# Side-chain replacements in a minibinder against a Psychrobacter Hpt domain-containing protein

The starting design is a 68-residue minibinder that lays its first and third helices against a largely helical surface of its target, an Hpt domain-containing protein from Psychrobacter.

Target sequence: MSQSSTDNTDRSLIDSEQFEEMRDLLDDEFDDLVQAYILDSQARLTTLRSALLNNDNATGYDAAHTLKGASANLGATQLAQLCHQLQEACREQQISAQAALLDSIENTLYLVQQEINQRLGHQ

Starting design: MKEFRKLVLEIMKEIIENDGMTVEEVEEIKAELLEYLKDRLDEEDFEELKEYAENSFALILIVVKRRQ

Backbone model:
Amino acid sequence: MSQSSTDNTDRSLIDSEQFEEMRDLLDDEFDDLVQAYILDSQARLTTLRSALLNNDNATGYDAAHTLKGASANLGATQLAQLCHQLQEACREQQISAQAALLDSIENTLYLVQQEINQRLGHQ
Amino acid sequence: MKEFRKLVLEIMKEIIENDGMTVEEVEEIKAELLEYLKDRLDEEDFEELKEYAENSFALILIVVKRRQ
């Protein structure tokens, strides 16, 4: 039972129960929240790239923290965990060494955004 | 426990519906909510709901900051 590599809850980047709970409660306002998340998360990536290049751990910490909390709330728990790792690296003054982690965050965010659009019926 | 999670989400909805809300006002609402929960829950339940509330308000603050 638990051996199946096709237990696909581990492959989804968004926890369906968590996402749908938010969608059901926020109703008409949910699309505004999601659009704000998508636009702001792209701005956070740009900020993180700049912070990495400038060795700006304080800015990186703040941007990673914000992206982490918003992603966790929408059910994007793996993305939130990656952001947590970056946040901790910033706390340890190591942002300039985190290019691979930031690449992982960027790739995962792209996939999260595609999954959100799919769940909302957007193409 | 579910009723408290619903309370958090209902507060989020009201904040979003009021597009004149400032960051400072949202932070005050969060602080009051956390004190309310702390007074009414045992330590284990409070820590679980605190994490849930912090994550929820992080998302709400993104919406509110975009309105500034």
């Amino acid at each position: 039972m638990s051996q199946s590599s096709t237990d696909n809850t581990d492959r989804s980047l968004i926890d369906s129960e968590q996402f749908e709970e938010m969608r059901d409660l926020l109703d008409d306002e949910f699309d505004d929240l999601v659009q704000a998340y998508i636009l702001d998360s792209q701005a956070r990536l740009t900020t993180l790239r700049s912070a990495l290049l400038n060795n700006d751990n304080a800015t990186g910490y703040d941007a990673a923290h914000t992206l982490k909390g918003a992603s966790a709330n929408l059910g994007a728990t793996q993305l939130a965990q990656l952001c947590h790792q970056l946040q901790e690296a910033c706390r340890e003054q190591q942002i300039s060494a985190q290019a691979a982690l930031l690449d992982s965050i960027e790739n995962t965010l792209y996939l999260v955004q595609q999954e959100i659009n799919q769940r909302l019926g957007h193409q | 426990m579910k009723e408290f999670r619903k309370l958090v989400l209902e507060i989020m909805k009201e904040i979003i519906e009021n597009d004149g809300m400032t960051v400072e006002e949202v932070e005050e609402i969060k602080a009051e909510l956390l004190e309310y929960l702390k007074d009414r829950l045992d330590e284990e339940d409070f820590e679980e709901l605190k994490e849930y509330a912090e994550n929820s308000f992080a998302l709400i603050l993104i919406v509110v900051k975009r309105r500034q």

On binder helix 1, L9, M12, K13 and I16 cover a patch formed by target E21, M22, L25, L26 and E29. On helix 3, L59 nestles among target L33, Y37, A70 and N73, while S56 hydrogen-bonds to that same N73. Binder I62, V63 and R66 follow the target helix bearing L33, A36 and D40.

All structures and outcomes here come from computational prediction, with no assay behind them. Each design is compared with the parent sequence, meaning the best design up to that point.

## R66A

Binder R66, near the end of helix 3, rests against target A36. With alanine in its place, the predicted interaction with the target is essentially unaffected. A66 makes no lasting contact, which suggests that the arginine contributes little. The parent sequence is retained.

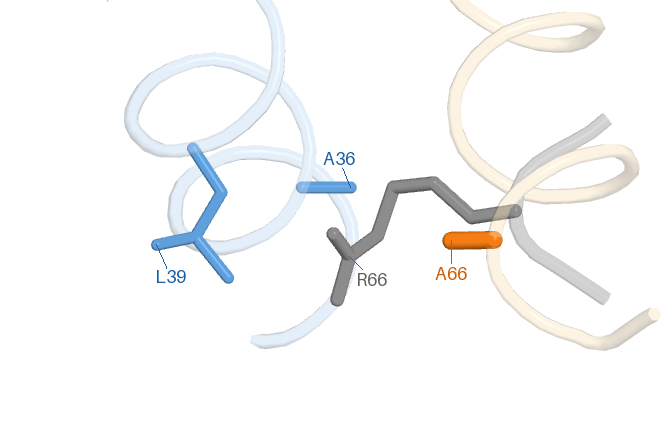
R66A beside target A36 and L39, with the old side chain gray, the new one orange and target residues blue. Only one of the repeated predictions is pictured each time, with dashes for its possible hydrogen bonds; the discussion ignores those that don't recur across predictions.

## L9V

Binder L9, on helix 1, touches target E21, M22 and L25. The L9V variant's modelled engagement with the target likely remains steady. The smaller valine meets target M22, L25 and L26, while binder I16 loses its contact with that last residue. Nonpolar contact seems to be redistributed without net gain, and the replacement is not kept.

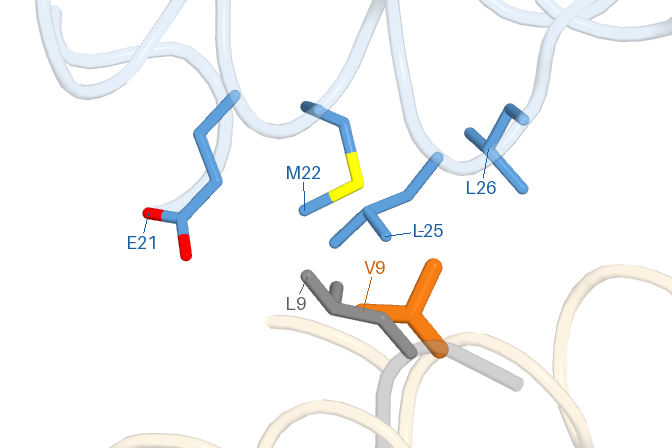
L9V with target E21, M22, L25 and L26.

## I16L

Further along helix 1, I16 lies against target L26 and E29. In the I16L variant, the bond with the target is predicted to be stronger than in the parent sequence.

L16 keeps both neighbors and also reaches target L33, and binder V63 gains a contact with target A36. Leucine has the same volume as isoleucine but branches farther from the backbone, which probably places its methyl groups better against the target's leucines. I16L is carried forward.

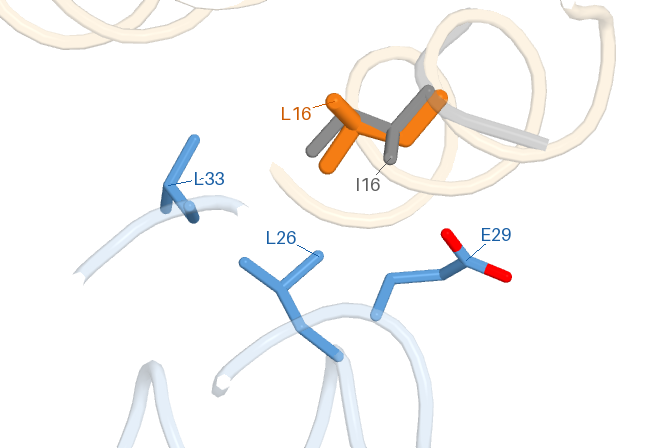
I16L with target L26, E29 and L33.

## M12Q/S56A

In the parent sequence, M12 on helix 1 touches target M22 and L26, and S56 on helix 3 hydrogen-bonds to target N73. The model says that M12Q/S56A greatly strengthens the interface.

The hydrogen bond to target N73 now comes from Q12, which also lies against target L26 and L33, while A56 only grazes the asparagine. Glutamine has roughly the reach of methionine but ends in an amide, plausibly a better partner for asparagine than the short serine. This design alone cannot divide the credit, and both replacements are carried forward.

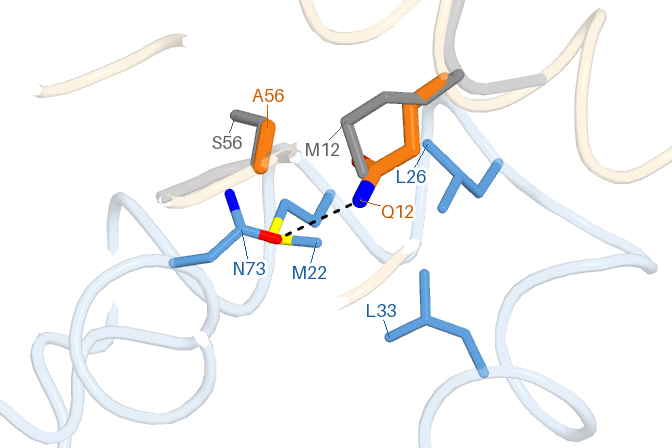
M12Q/S56A with target M22, L26, L33 and N73.

## K13L/R67E

K13 on helix 1 touches target L26 and hydrogen-bonds to the backbone of target L25, while R67 on helix 3 forms a salt bridge with target E29. If K13L/R67E is engineered into this binder, the target is expected to find it a much unchanged partner.

L13 contacts target L26 and E29, and E67 has no stable partner. Either the lost polar interactions matter little or the leucine compensates for them. Neither replacement is kept.

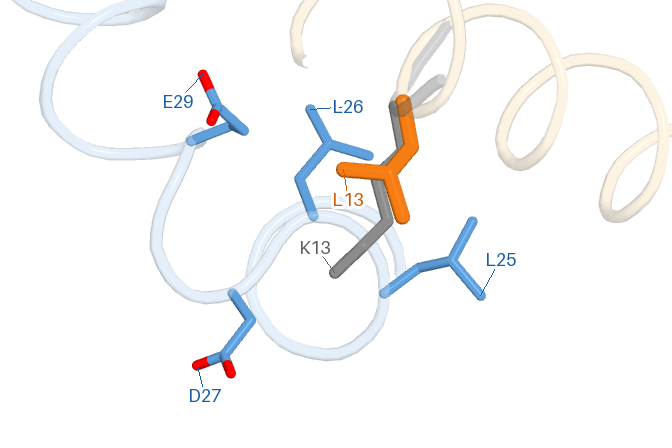
K13L with target L25, L26, D27 and E29.

## L9I

Binder L9, still beside target E21, M22 and L25, now becomes isoleucine. The computed interaction between the target and this variant benefits.

I9 holds those neighbors and adds target L26, although the salt bridge from binder R67 to target E29 disappears. Valine also reaches target L26 but gives up E21, so the advantage may lie in combining a branch near the backbone with the full bulk of leucine. L9I joins the parent sequence.

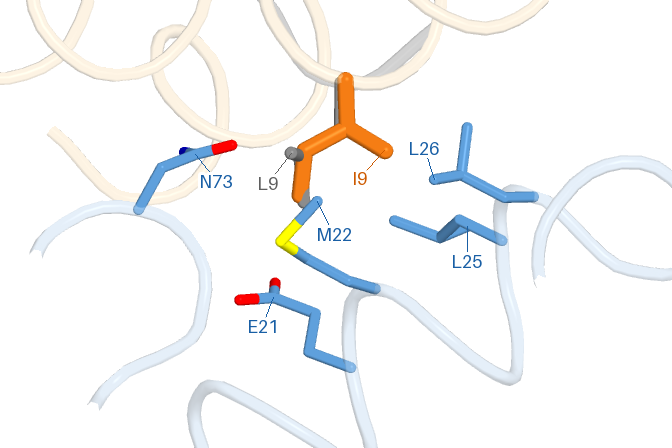
L9I with target E21, M22, L25, L26 and N73.

## K2R/L49M

K2, early in helix 1, only brushes target E21, and L49 on helix 3 has no consistent target contact. The K2R/L49M variant's predicted engagement likely holds steady. R2 and M49 are as peripheral as the residues they replace, which probably explains the result. Both are set aside.

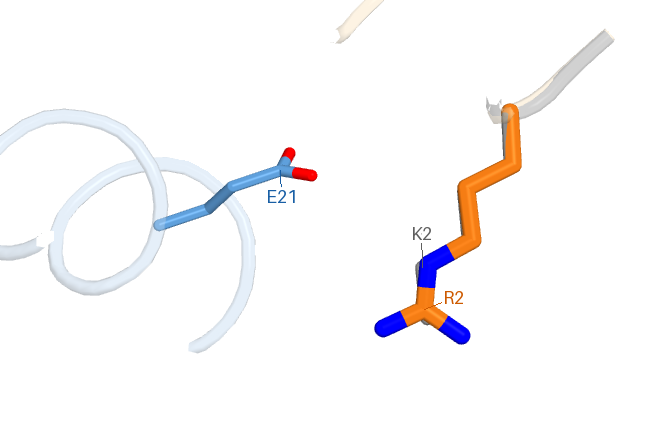
K2R with target E21.

## K6R

K6 on helix 1 leans on target L25. In the K6R variant, the modelled bond with the target is about as strong as in the parent sequence. Arginine preserves that contact and adds a salt bridge to target E21. Charge pairs at an interface rim compete with water, which may be why this one brings no clear gain. Lysine stays.

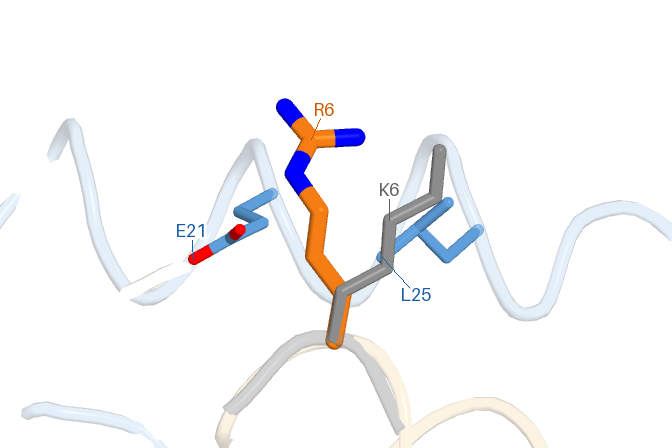
K6R with target E21 and L25.

## R66A in the current parent sequence

Binder R66 now touches target L39 as well as A36. According to the model, R66A leaves the strength of the interface intact. Alanine gives up both contacts, so they appear dispensable in this background too. The parent sequence keeps its arginine.

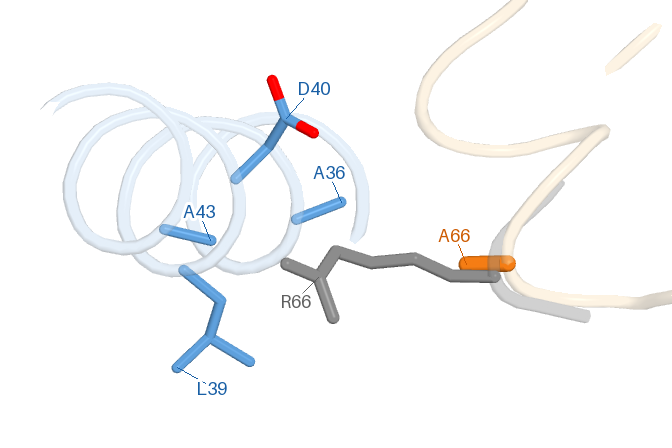
R66A with target A36, L39, D40 and A43.

## I60V

I60 on helix 3 makes only glancing contact with target L33. With I60V built in, the target is predicted to find the binder a similar partner. Valine skims the same leucine, and a salt bridge appears between binder R5 and target E21. The deleted carbon seems to matter little, and the replacement is not adopted.

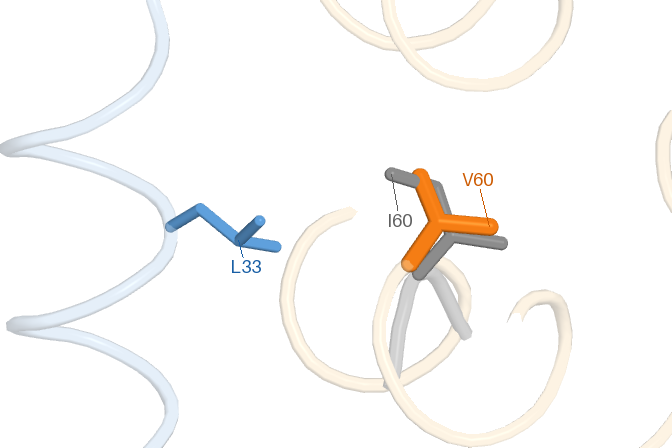
I60V with target L33.

## A58R/R67W

On helix 3, A58 sits against target G69, and R67 scarcely reaches target E29. The predicted interaction between the target and the A58R/R67W variant suffers severely.

R58 contacts target T66 instead, and W67 finds no lasting partner. Binder L16 also loses target L26, and binder R66 loses target L39. Alanine opposite glycine lets helices approach closely, so arginine may wedge them apart, but its effect cannot be separated from the tryptophan's. Both are discarded.

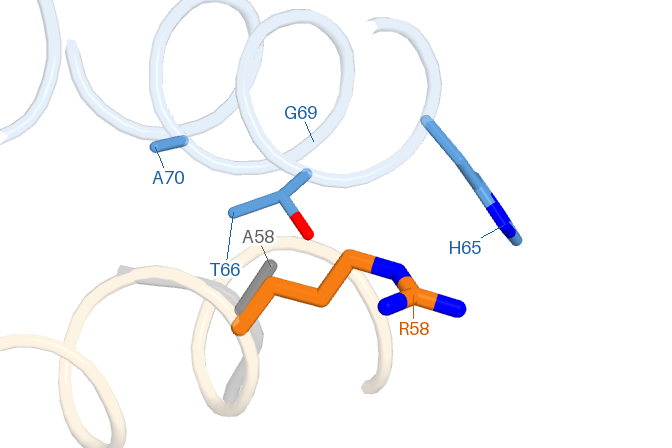
A58R with target H65, T66, G69 and A70.

## K6R/Q12M

Binder K6 touches target L25, and binder Q12 hydrogen-bonds to target N73. The K6R/Q12M variant's computed engagement likely fades sharply.

R6 stays on target L25, while M12 returns to target M22 and L26 without the hydrogen bond. Binder L16 and N55 lose touch with target L26 and A72, respectively. Since K6R alone is neutral, the loss of glutamine is the probable cause. The parent sequence stands.

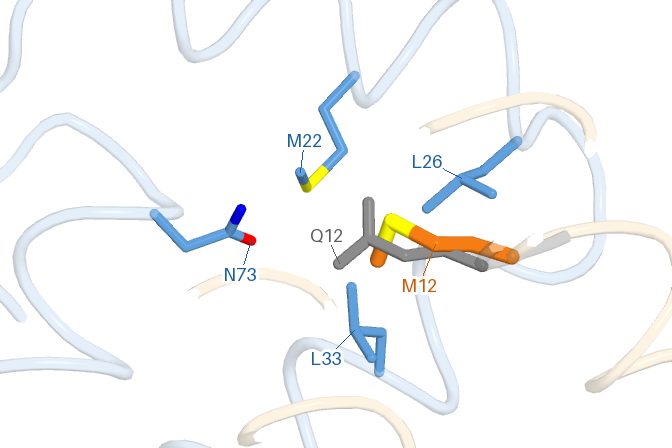
Q12M with target M22, L26, L33 and N73.

## I62V/R66D

On helix 3, I62 contacts target A36, D40 and T66, and binder R66 contacts target A36 and L39. In the I62V/R66D variant, the predicted bond with the target is weaker than in the parent sequence.

V62 no longer reaches target T66, binder D66 makes no stable contact, and binder L16 loses target L26. Alanine is tolerated at binder position 66, so removal of the arginine is an unlikely explanation by itself. Reduced packing at position 62, repulsion between the aspartate and target D40, or both may be responsible. Neither replacement is kept.

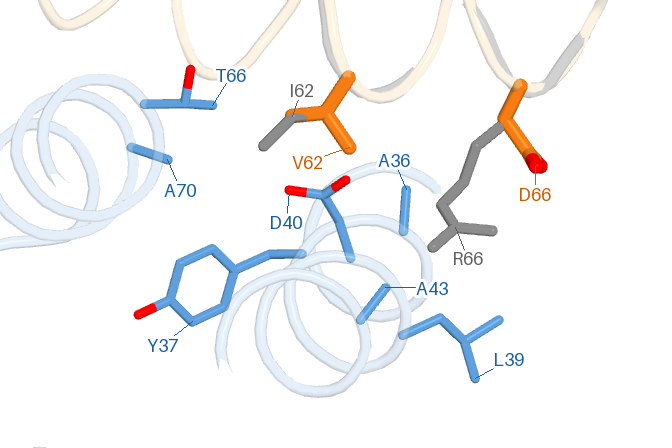
I62V/R66D with nearby target residues, including A36, L39, D40 and T66.

## L16Y/A56Y

Binder L16 fits among target L26, E29 and L33, while binder A56 just brushes target N73. The model says that L16Y/A56Y greatly weakens the interface. It cannot place this binder reliably, so there are no contacts to explain the result. One or both aromatic rings may simply be too large, and the pair is dropped.

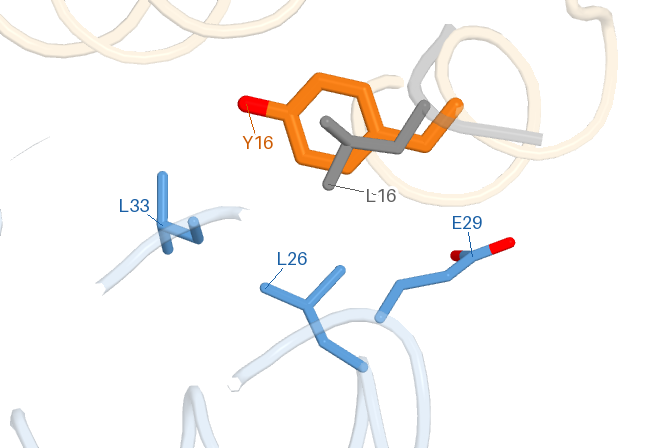
L16Y with target L26, E29 and L33.

## Q12E

Binder Q12, the hydrogen-bond partner of target N73, becomes the similarly shaped glutamate. If Q12E is engineered into this binder, the target is expected to find it a far looser partner.

E12 only grazes target M22, L26 and N73, while binder I9 loses target M22 and binder R66 loses target L39. A carboxylate cannot donate a hydrogen bond and is costly to bury near nonpolar residues. Together with the methionine result, this suggests that the site favors a side chain that is polar yet uncharged. Glutamine stays.

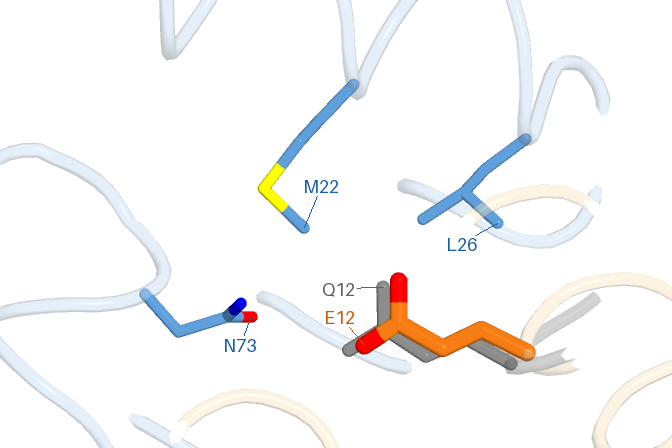
Q12E with target M22, L26 and N73.

## E17K

E17 on helix 1 lies against target E29, bringing like charges close together. The modelled interaction between the target and the E17K variant is largely unaffected. K17 still touches target E29, without forming a salt bridge, and binder V63 gains contact with target A36. Water may already screen the original repulsion. The replacement is not adopted.

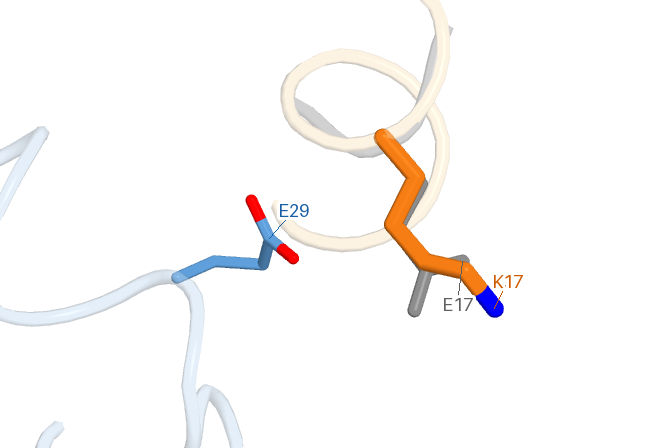
E17K with target E29.

## The final design and what the target favors

The best design overall is L9I/M12Q/I16L/S56A. Its interface is confidently modelled and is predicted to be far better than that of the starting design.

Final sequence: MKEFRKLVIEIQKEILENDGMTVEEVEEIKAELLEYLKDRLDEEDFEELKEYAENAFALILIVVKRRQ

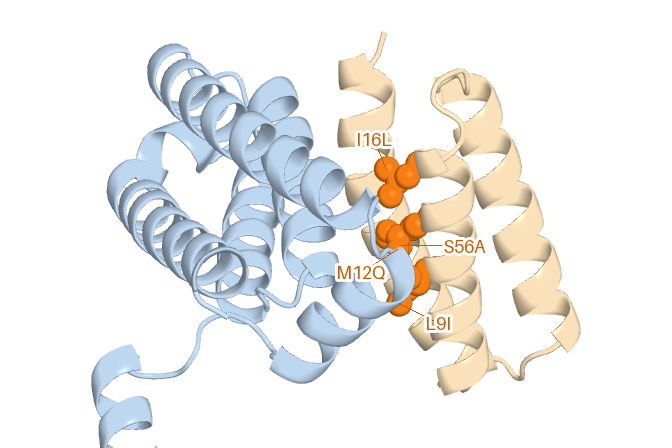
The final complex, with the target pale blue, the binder pale orange and side chains that differ from the start shown as orange spheres.

On binder helix 1, the predictions favor well-fitted aliphatic side chains around a neutral amide. Isoleucine at position 9 spans target E21, M22, L25 and L26, leucine at 16 reaches target L33, and glutamine at 12 hydrogen-bonds to target N73. Methionine and glutamate are both strongly disfavored in place of that glutamine.

On helix 3, the favored design has alanines at 56 and 58, with N55 against target G69, A72 and N73. The nonpolar L59, I62 and V63 cover the surface around target L33, A36 and Y37, although positions 55, 59 and 63 are never varied.

The predictions caution against bulky residues at binder positions 16, 56 and 58, and against shortening I62 while making position 66 acidic, though this evidence comes only from paired replacements. Adjusting charge pairs at the rim makes little computed difference. The predicted gains lie in side-chain shape and a well-placed hydrogen bond near the center of the interface.